The starting design was a 68-residue minibinder whose two helices lay against a nitrogen fixation protein from Cytophagales. All structures and binding effects described here were computed, and none was measured.

Target sequence: MEKQKYVCPSATNSEGASLFGIVGNDGIVKFLPHLVPLDAELIRAGNNRGNPEARFRYTNTCAENGCRQWTGEKCGVVDKVLNFESQVQEAKAQNCPIMNDCRWYAQDGKRACKVCPLVIADMI

Starting design: SAYLARLLKELILRPIEVFAEMDDAFEILEEDFDPKVRKKAYRFIRRSDRLIDRLYDEIMEVMRRLNN

Here is the predicted structure of the unmutated complex.
């Protein structure tokens, strides 16, 4: 069985990434219907304020062991978010353009999707 | 279509600029206590929020057309 490569739904504004969401003023990510591959102009424009991941949602290959959030066997982000005891309601369901390849969905199914739009890079 | 792809990129660049201006307005609220200055910053933030919502809708429409 071939090893499936997964993508991170909360990647950085960098080469190889694609934009797939915009953070609304309420702090909740609104997904786009498909990916917008980043080019140098979009990367530079996003970096203009020094924290583009707080305003936009990106996807790129899951780095697994290369990622600070990797626990040795899985990505730990969804568990961290669910453990915050947040007063924030679960996010409204949205069509996700990366669900079939998503690391968080592969690990936790729709439990991950209910909190994914609430994840802001500064909190993880 | 080359036109739609170019339009999409321009539409995506607009929220980036709006967010930068909103961050400037939030900085004002952190540092300036003059009620007139603060009122202008809040009004700008509210206008910008509505603009972001409209830009999102326009982006969605262009992406739907490209996907067809």
């Amino acid at each position: 069985m071939e090893k499936q490569k997964y993508v991170c739904p909360s990647a950085t504004n960098s080469e190889g990434a694609s934009l797939f969401g915009i953070v609304g003023n309420d702090g909740i990510v609104k997904f786009l219907p498909h990916l917008v591959p980043l080019d140098a102009e979009l990367i530079r424009a996003g970096n203009n304020r020094g924290n583009p991941e707080a305003r936009f949602r990106y996807t790129n290959t899951c780095a697994e062991n290369g990622c600070r959030q990797w626990t040795g066997e899985k990505c730990g982000v969804v568990d961290k978010v669910l453990n915050f005891e947040s007063q924030v309601q679960e996010a409204k369901a949205q069509n996700c353009p990366i669900m079939n390849d998503c690391r968080w969905y592969a690990q936790d199914g729709k439990r991950a999707c209910k909190v994914c739009p609430l994840v802001i890079a500064d909190m993880i | 279509s080359a036109y739609l792809a170019r339009l999409l990129k321009e539409l995506i660049l607009r929220p980036i600029e709006v967010f930068a201006e909103m961050d400037d307005a939030f900085e004002i609220l952190e540092e300036d206590f003059d009620p007139k200055v603060r009122k202008k910053a809040y009004r700008f933030i509210r206008r910008s929020d509505r603009l972001i919502d409209r830009l999102y809708d326009e982006i969605m429409e262009v992406m739907r057309r490209l996907n067809n």

On the binder's first helix, Ile12, Leu13, Pro15, Ile16 and Phe19 covered a largely hydrophobic target surface that included Leu19, Ile22, Val36, Leu42, Ala45 and Phe56. Salt bridges flanked it, joining binder Lys9 to target Asp39 and Glu41, binder Asp23 to target Arg55, and binder Asp24 to target Arg49. The second helix ran past target Asn25 and along the strand and loop from Lys30 to Val36.

## Design 1: Ile45→Leu

Carrying Ile45→Leu, the binder was predicted to bind about as well as the starting design. Neither isomer made steady contact with the target from this second-helix position. A backbone hydrogen bond from binder Met63 to target His34 disappeared at no evident cost, and the starting design remained the incumbent, the best so far.

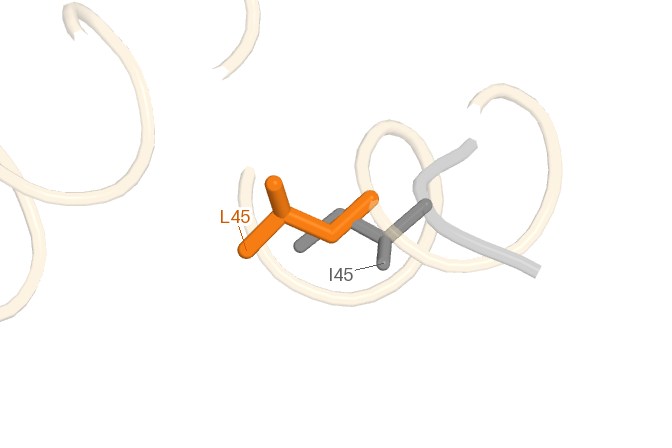
Ile45→Leu, with the old side chain gray and the new one orange; target residues, blue in close-ups, are too distant to appear here. In every panel, a dashed line is a polar contact in that particular model; some don't hold up in repeat predictions, and the text doesn't count them.

## Design 2: Ser48→Gly

The next change was Ser48→Gly, and modelled binding was essentially unaffected. Glycine usually makes a helix more flexible, but neither residue engaged the target from this spot on the second helix. Binder Met63 again lost its hydrogen bond to target His34. The change was not kept.

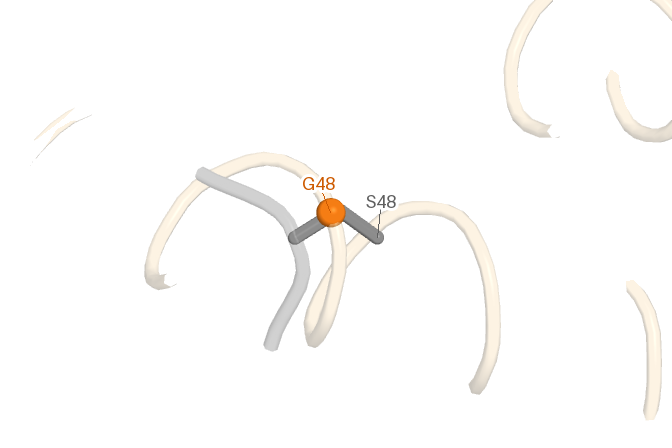
Ser48→Gly, with no target residue near enough to draw.

## Design 3: Asn67→Gly

The expected effect of Asn67→Gly was that binding got neither stronger nor weaker. Asparagine, near the binder's C-terminus, had rested against target His34, while glycine had no lasting contact. This suggested that the asparagine contributed little. The incumbent stayed.

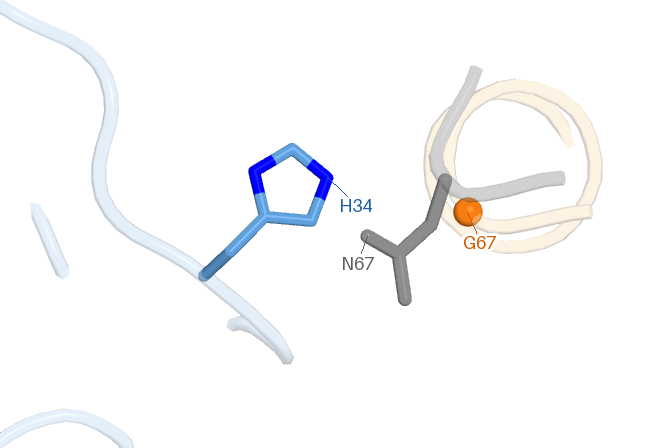
Asn67→Gly beside target His34.

## Design 4: Asp49→Val

Once the binder acquired Asp49→Val, the complex was predicted to be less stable. The second-helix aspartate had lain against target Asn25, and the variant could not be placed reliably. Valine may have suited that polar neighbor poorly, and its branched side chain is also unfavorable in helices. The aspartate was retained.

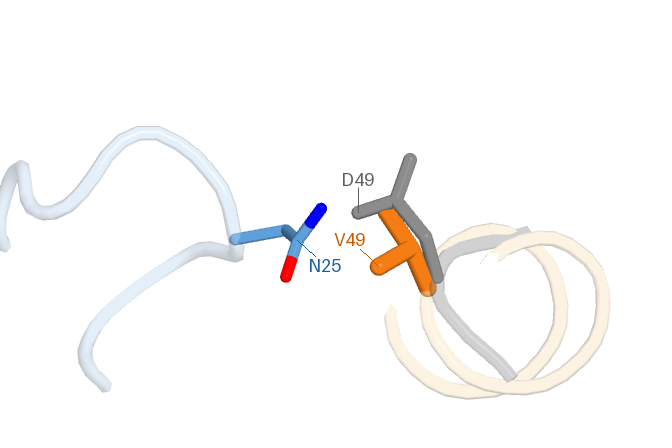
Asp49→Val near target Asn25, with the variant laid onto the earlier design's pose.

## Design 5: Leu8→Met

Per the model, Leu8→Met probably lowered affinity for the target. This first-helix leucine had only grazed target Val36, yet with methionine the binder's placement became uncertain. So marginal a contact did not explain the loss. The change was dropped.

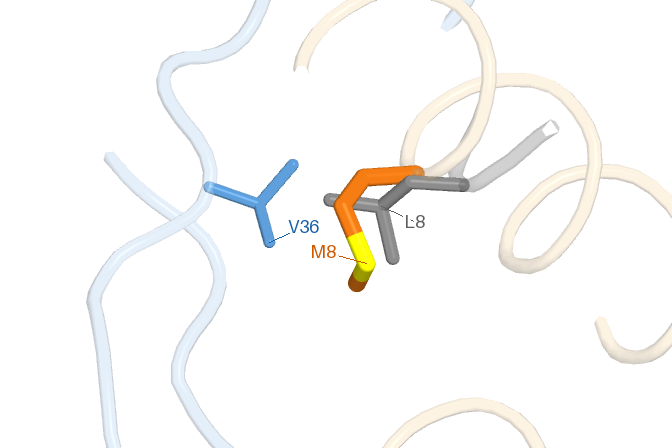
Leu8→Met beside target Val36.

## Design 6: Tyr56→Phe

With Tyr56→Phe, the binder was predicted to be about level with the incumbent. The ring, on the second helix, still packed against target Lys30 and Leu32, but without the hydroxyl its hydrogen bond to the backbone of target Phe31 was gone. Binder Asp49 gained one to target Asn25. Either that compensated, or ring packing mattered more than the hydroxyl. Tyrosine stayed.

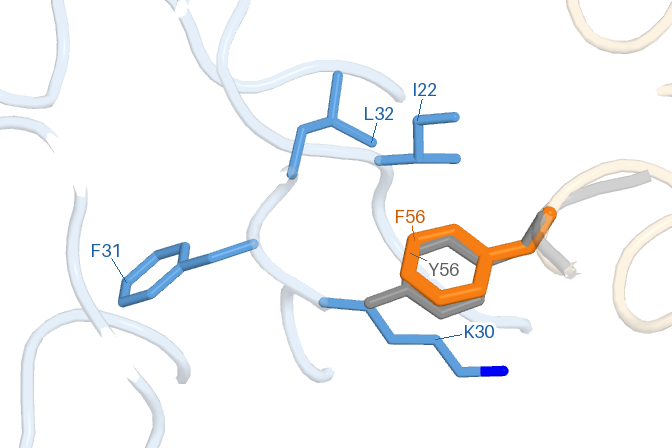
Tyr56→Phe among target Ile22, Lys30, Phe31 and Leu32.

## Design 7: Met22→Glu

This design examined Met22→Glu, which greatly enhanced computed binding. Methionine had found no steady partner on the target, whereas glutamate formed a salt bridge with target Arg55. That arginine already paired with binder Asp23, so a second carboxylate on the first helix plausibly secured this edge of the hydrophobic patch. The design became the incumbent, and Glu22 was carried forward.

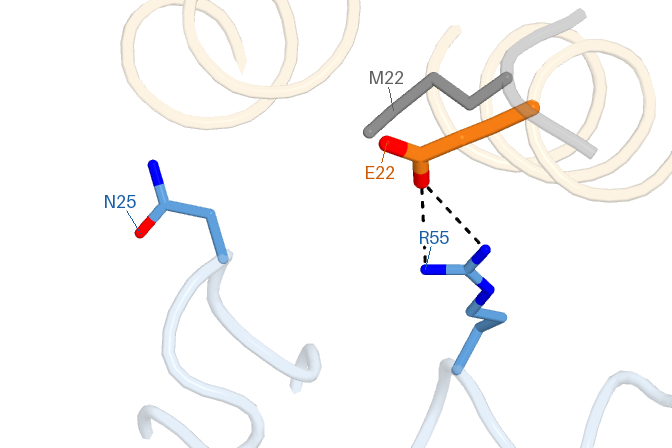
Met22→Glu with target Asn25 and Arg55.

## Design 8: Lys40→Arg

The predicted effect of Lys40→Arg was much weaker binding. Both residues are positively charged, and neither held a target contact from this second-helix site. Even so, packing was lost between binder Pro15 and target Phe56, binder Phe19 and target Ile22, and binder Met60 and target Leu32. Those losses may account for the decline, though how the change caused them was unclear. Lysine was kept.

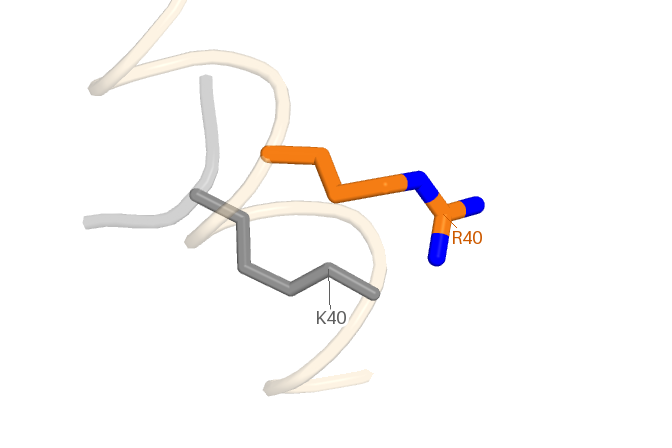
Lys40→Arg, with the old binder laid onto the new pose and no target residue close enough to show.

## Design 9: Ala20→Gln

With Ala20→Gln in the binder, the complex was expected to be far less stable. Alanine had tucked its methyl group against target Arg49, and the variant had no dependable docked position. The longer, polar glutamine may have been hard to accommodate where the first helix passed the arginine. The incumbent stood.

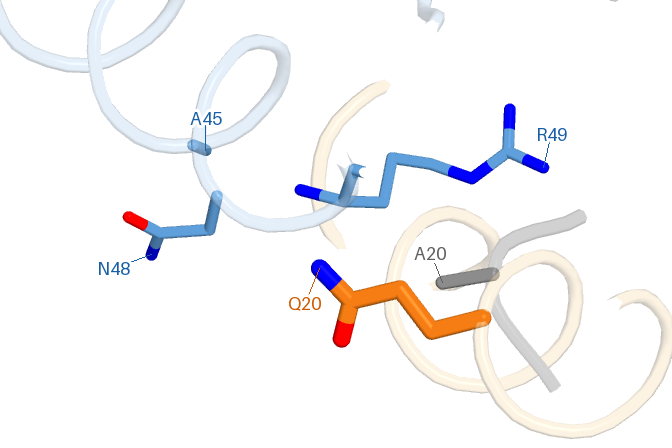
Ala20→Gln with target Ala45, Asn48 and Arg49.

## Design 10: Leu13→Arg

According to the model, Leu13→Arg sharply lowered affinity. The first-helix leucine had made a hydrophobic contact with target Leu42, and no trustworthy arrangement emerged with arginine. Putting a long, charged side chain into this helix-to-helix packing probably disrupted it. The change was discarded.

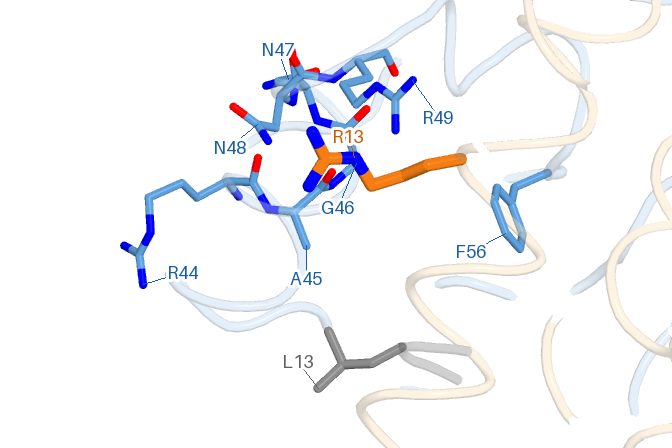
Leu13→Arg laid onto the earlier design's pose, with target Arg44 through Arg49 and Phe56.

## Design 11: Ile52→Leu

Carrying Ile52→Leu, the design was predicted to be a far weaker binder than the incumbent. Isoleucine, on the second helix, had just brushed target Val23. Leucine reached target Ile22, Arg49, Arg55 and Phe56, and the binder shifted. Its N-terminal end picked up contacts with target His34 and Val36, while binder Ile12, Pro15 and Ile16 parted from target Val36, Phe56 and Gly46, respectively. The new contacts apparently did not make up for disturbing the middle of the first helix, and isoleucine stayed.

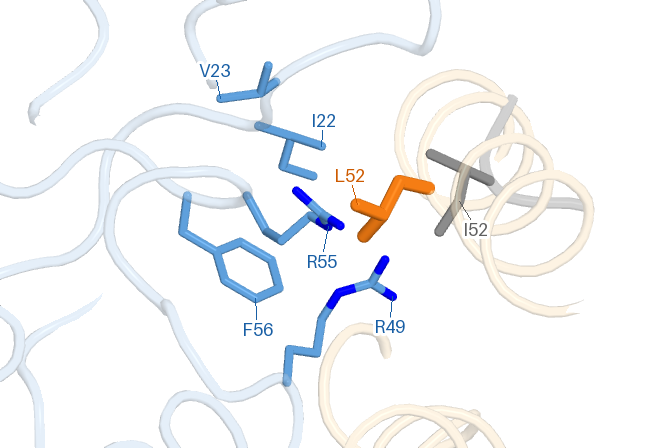
Ile52→Leu with target Ile22, Val23, Arg49, Arg55 and Phe56.

## Design 12: Phe19→Asp

Here the change was Phe19→Asp, and modelled binding was severely diminished. The ring had lain against target Ile22, Arg55 and Phe56, and without it the binder could not be positioned with confidence. Although aspartate can pair with arginine, a small charged group was presumably no substitute for broad aromatic packing. Phenylalanine was retained.

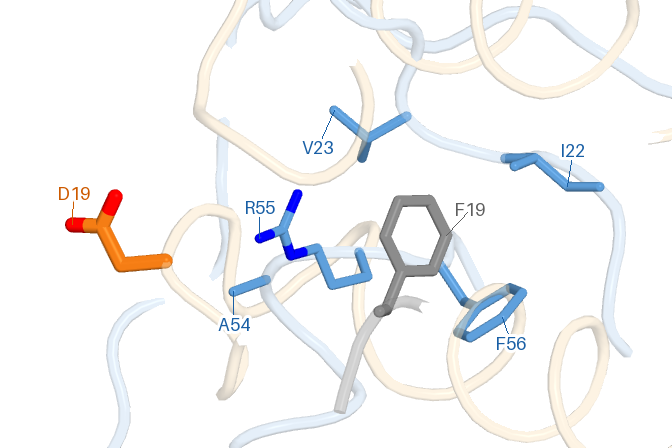
Phe19→Asp laid onto the earlier design's pose, with target Ile22, Val23, Ala54, Arg55 and Phe56.

## Design 13: Asn67→His

The computed effect of Asn67→His was stronger binding. In the incumbent, the asparagine no longer held its original contact with target His34. Histidine packed against that residue, perhaps because its ring offered more surface than asparagine or glycine, although binder Met63 lost touch with target Val36. This design, carrying Glu22 and His67, became the incumbent.

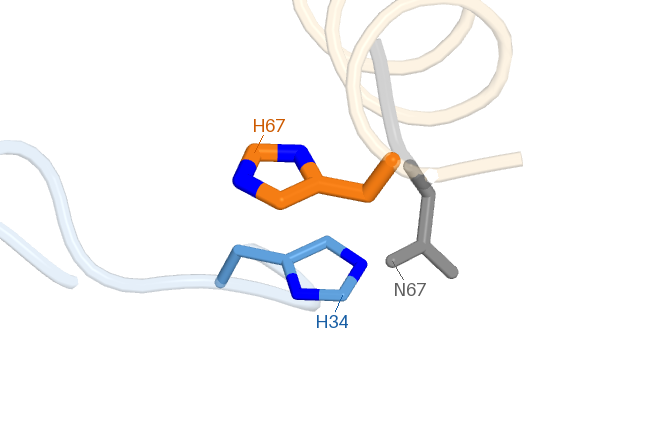
Asn67→His beside target His34.

## Design 14: Asp57→Leu

After Asp57→Leu, the complex was predicted to be about as stable as before. Neither side chain had a steady target contact, which probably explained why this second-helix position tolerated trading a charge for a hydrophobic group. The change was not carried forward.

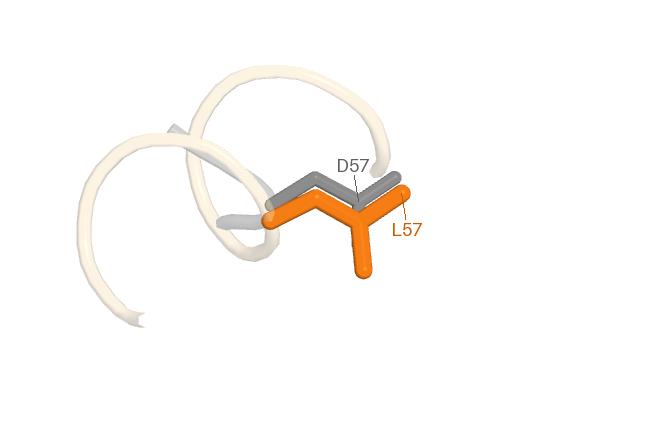
Asp57→Leu, with no target residue within drawing range.

## Design 15: Ala20→Gly

In the model, Ala20→Gly greatly reduced affinity. It removed the methyl group that had met target Arg49, and the binder's position became unreliable. Taken with the glutamine variant, this suggested that the site favored a compact side chain that still supplied packing and supported the helix. Alanine stayed.

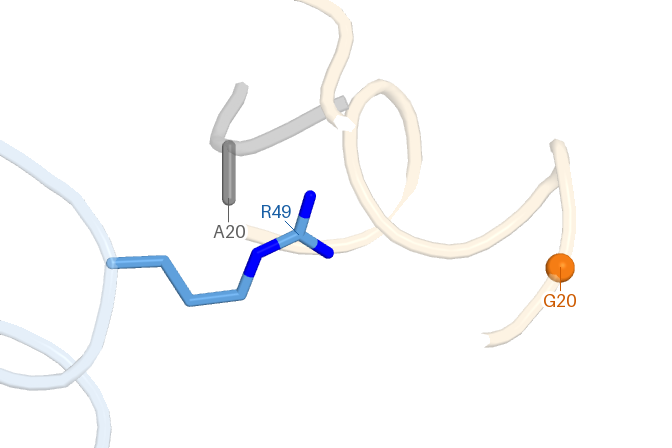
Ala20→Gly near target Arg49, with the variant laid onto the earlier design's pose.

## Design 16: Met63→Gln

Bearing Met63→Gln, the binder was expected to bind more weakly than the incumbent. Methionine had packed against target Leu32, Pro33 and His34. Glutamine kept the latter two and hydrogen-bonded to the His34 backbone, but both it and binder Met60 lost target Leu32, which binder Ile59 now touched. The polar bond seemingly did not repay the lost methionine packing, and the change was set aside.

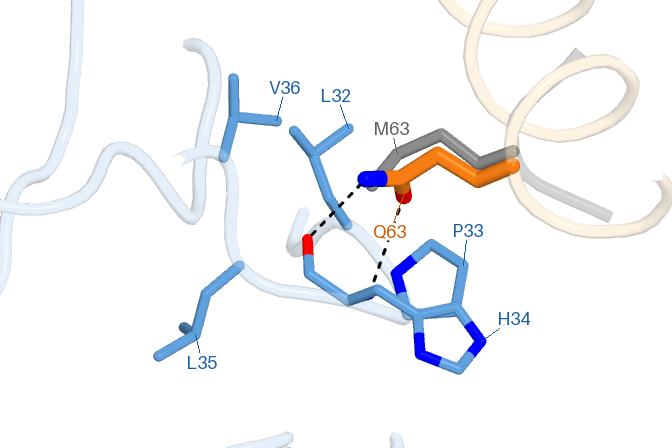
Met63→Gln along target Leu32, Pro33, His34, Leu35 and Val36.

## Design 17: Pro15→Thr

With Pro15→Thr under examination, predicted binding was enhanced. Threonine rested on target Phe56 as proline had, while binder Leu13 gained packing with target Glu41 and binder Tyr56 with target Ile22. Proline cannot donate a backbone hydrogen bond, so replacing it may have let the first helix settle more closely onto the target. The change was kept.

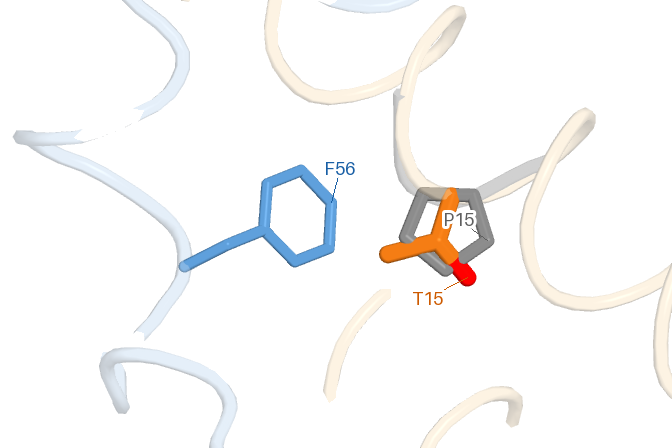
Pro15→Thr beside target Phe56.

## The resulting binder

Design 17 was the best overall. It combined Pro15→Thr, Met22→Glu and Asn67→His, had a confidently modelled interface, and was predicted to bind far better than the starting design.

Final sequence: SAYLARLLKELILRTIEVFAEEDDAFEILEEDFDPKVRKKAYRFIRRSDRLIDRLYDEIMEVMRRLHN

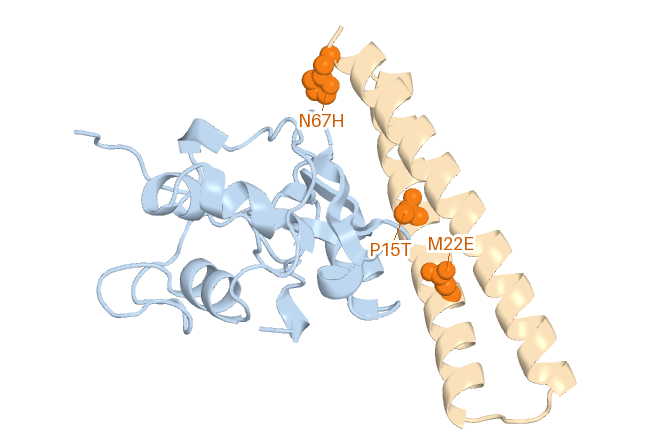
The whole final complex, with the target pale blue, the binder pale orange and the side chains that differ from the start as orange spheres.

## What the target wanted from a binder

The predictions favored a hydrophobic first-helix face, with binder Ile12, Leu13, Ile16 and an aromatic Phe19 covering the patch around target Leu42 and Phe56. Threonine did better than proline at binder position 15, and alanine was the best residue tried at position 20. Complementary charges bordered this face: binder Lys9 met target Asp39 and Glu41, and binder Glu22 and Asp23 met target Arg55. Glu22 brought the largest predicted gain.

On the second helix, the favored design had polar Asp49 and Asp53 near target Asn25 and Lys30, and an aromatic ring at binder position 56, whose hydroxyl appeared dispensable. Binder Met60 and Met63 covered target Leu32 and Pro33, and binder His67 lay against target His34.

The predictions argued against charged or polar replacements for the binder's packing residues, as with Arg13, Asp19 and Gln63, and against valine in place of binder Asp49. They also counseled care with conservative swaps at binder positions 8, 40 and 52, which weakened modelled binding even though the original residues had little or no contact with the target.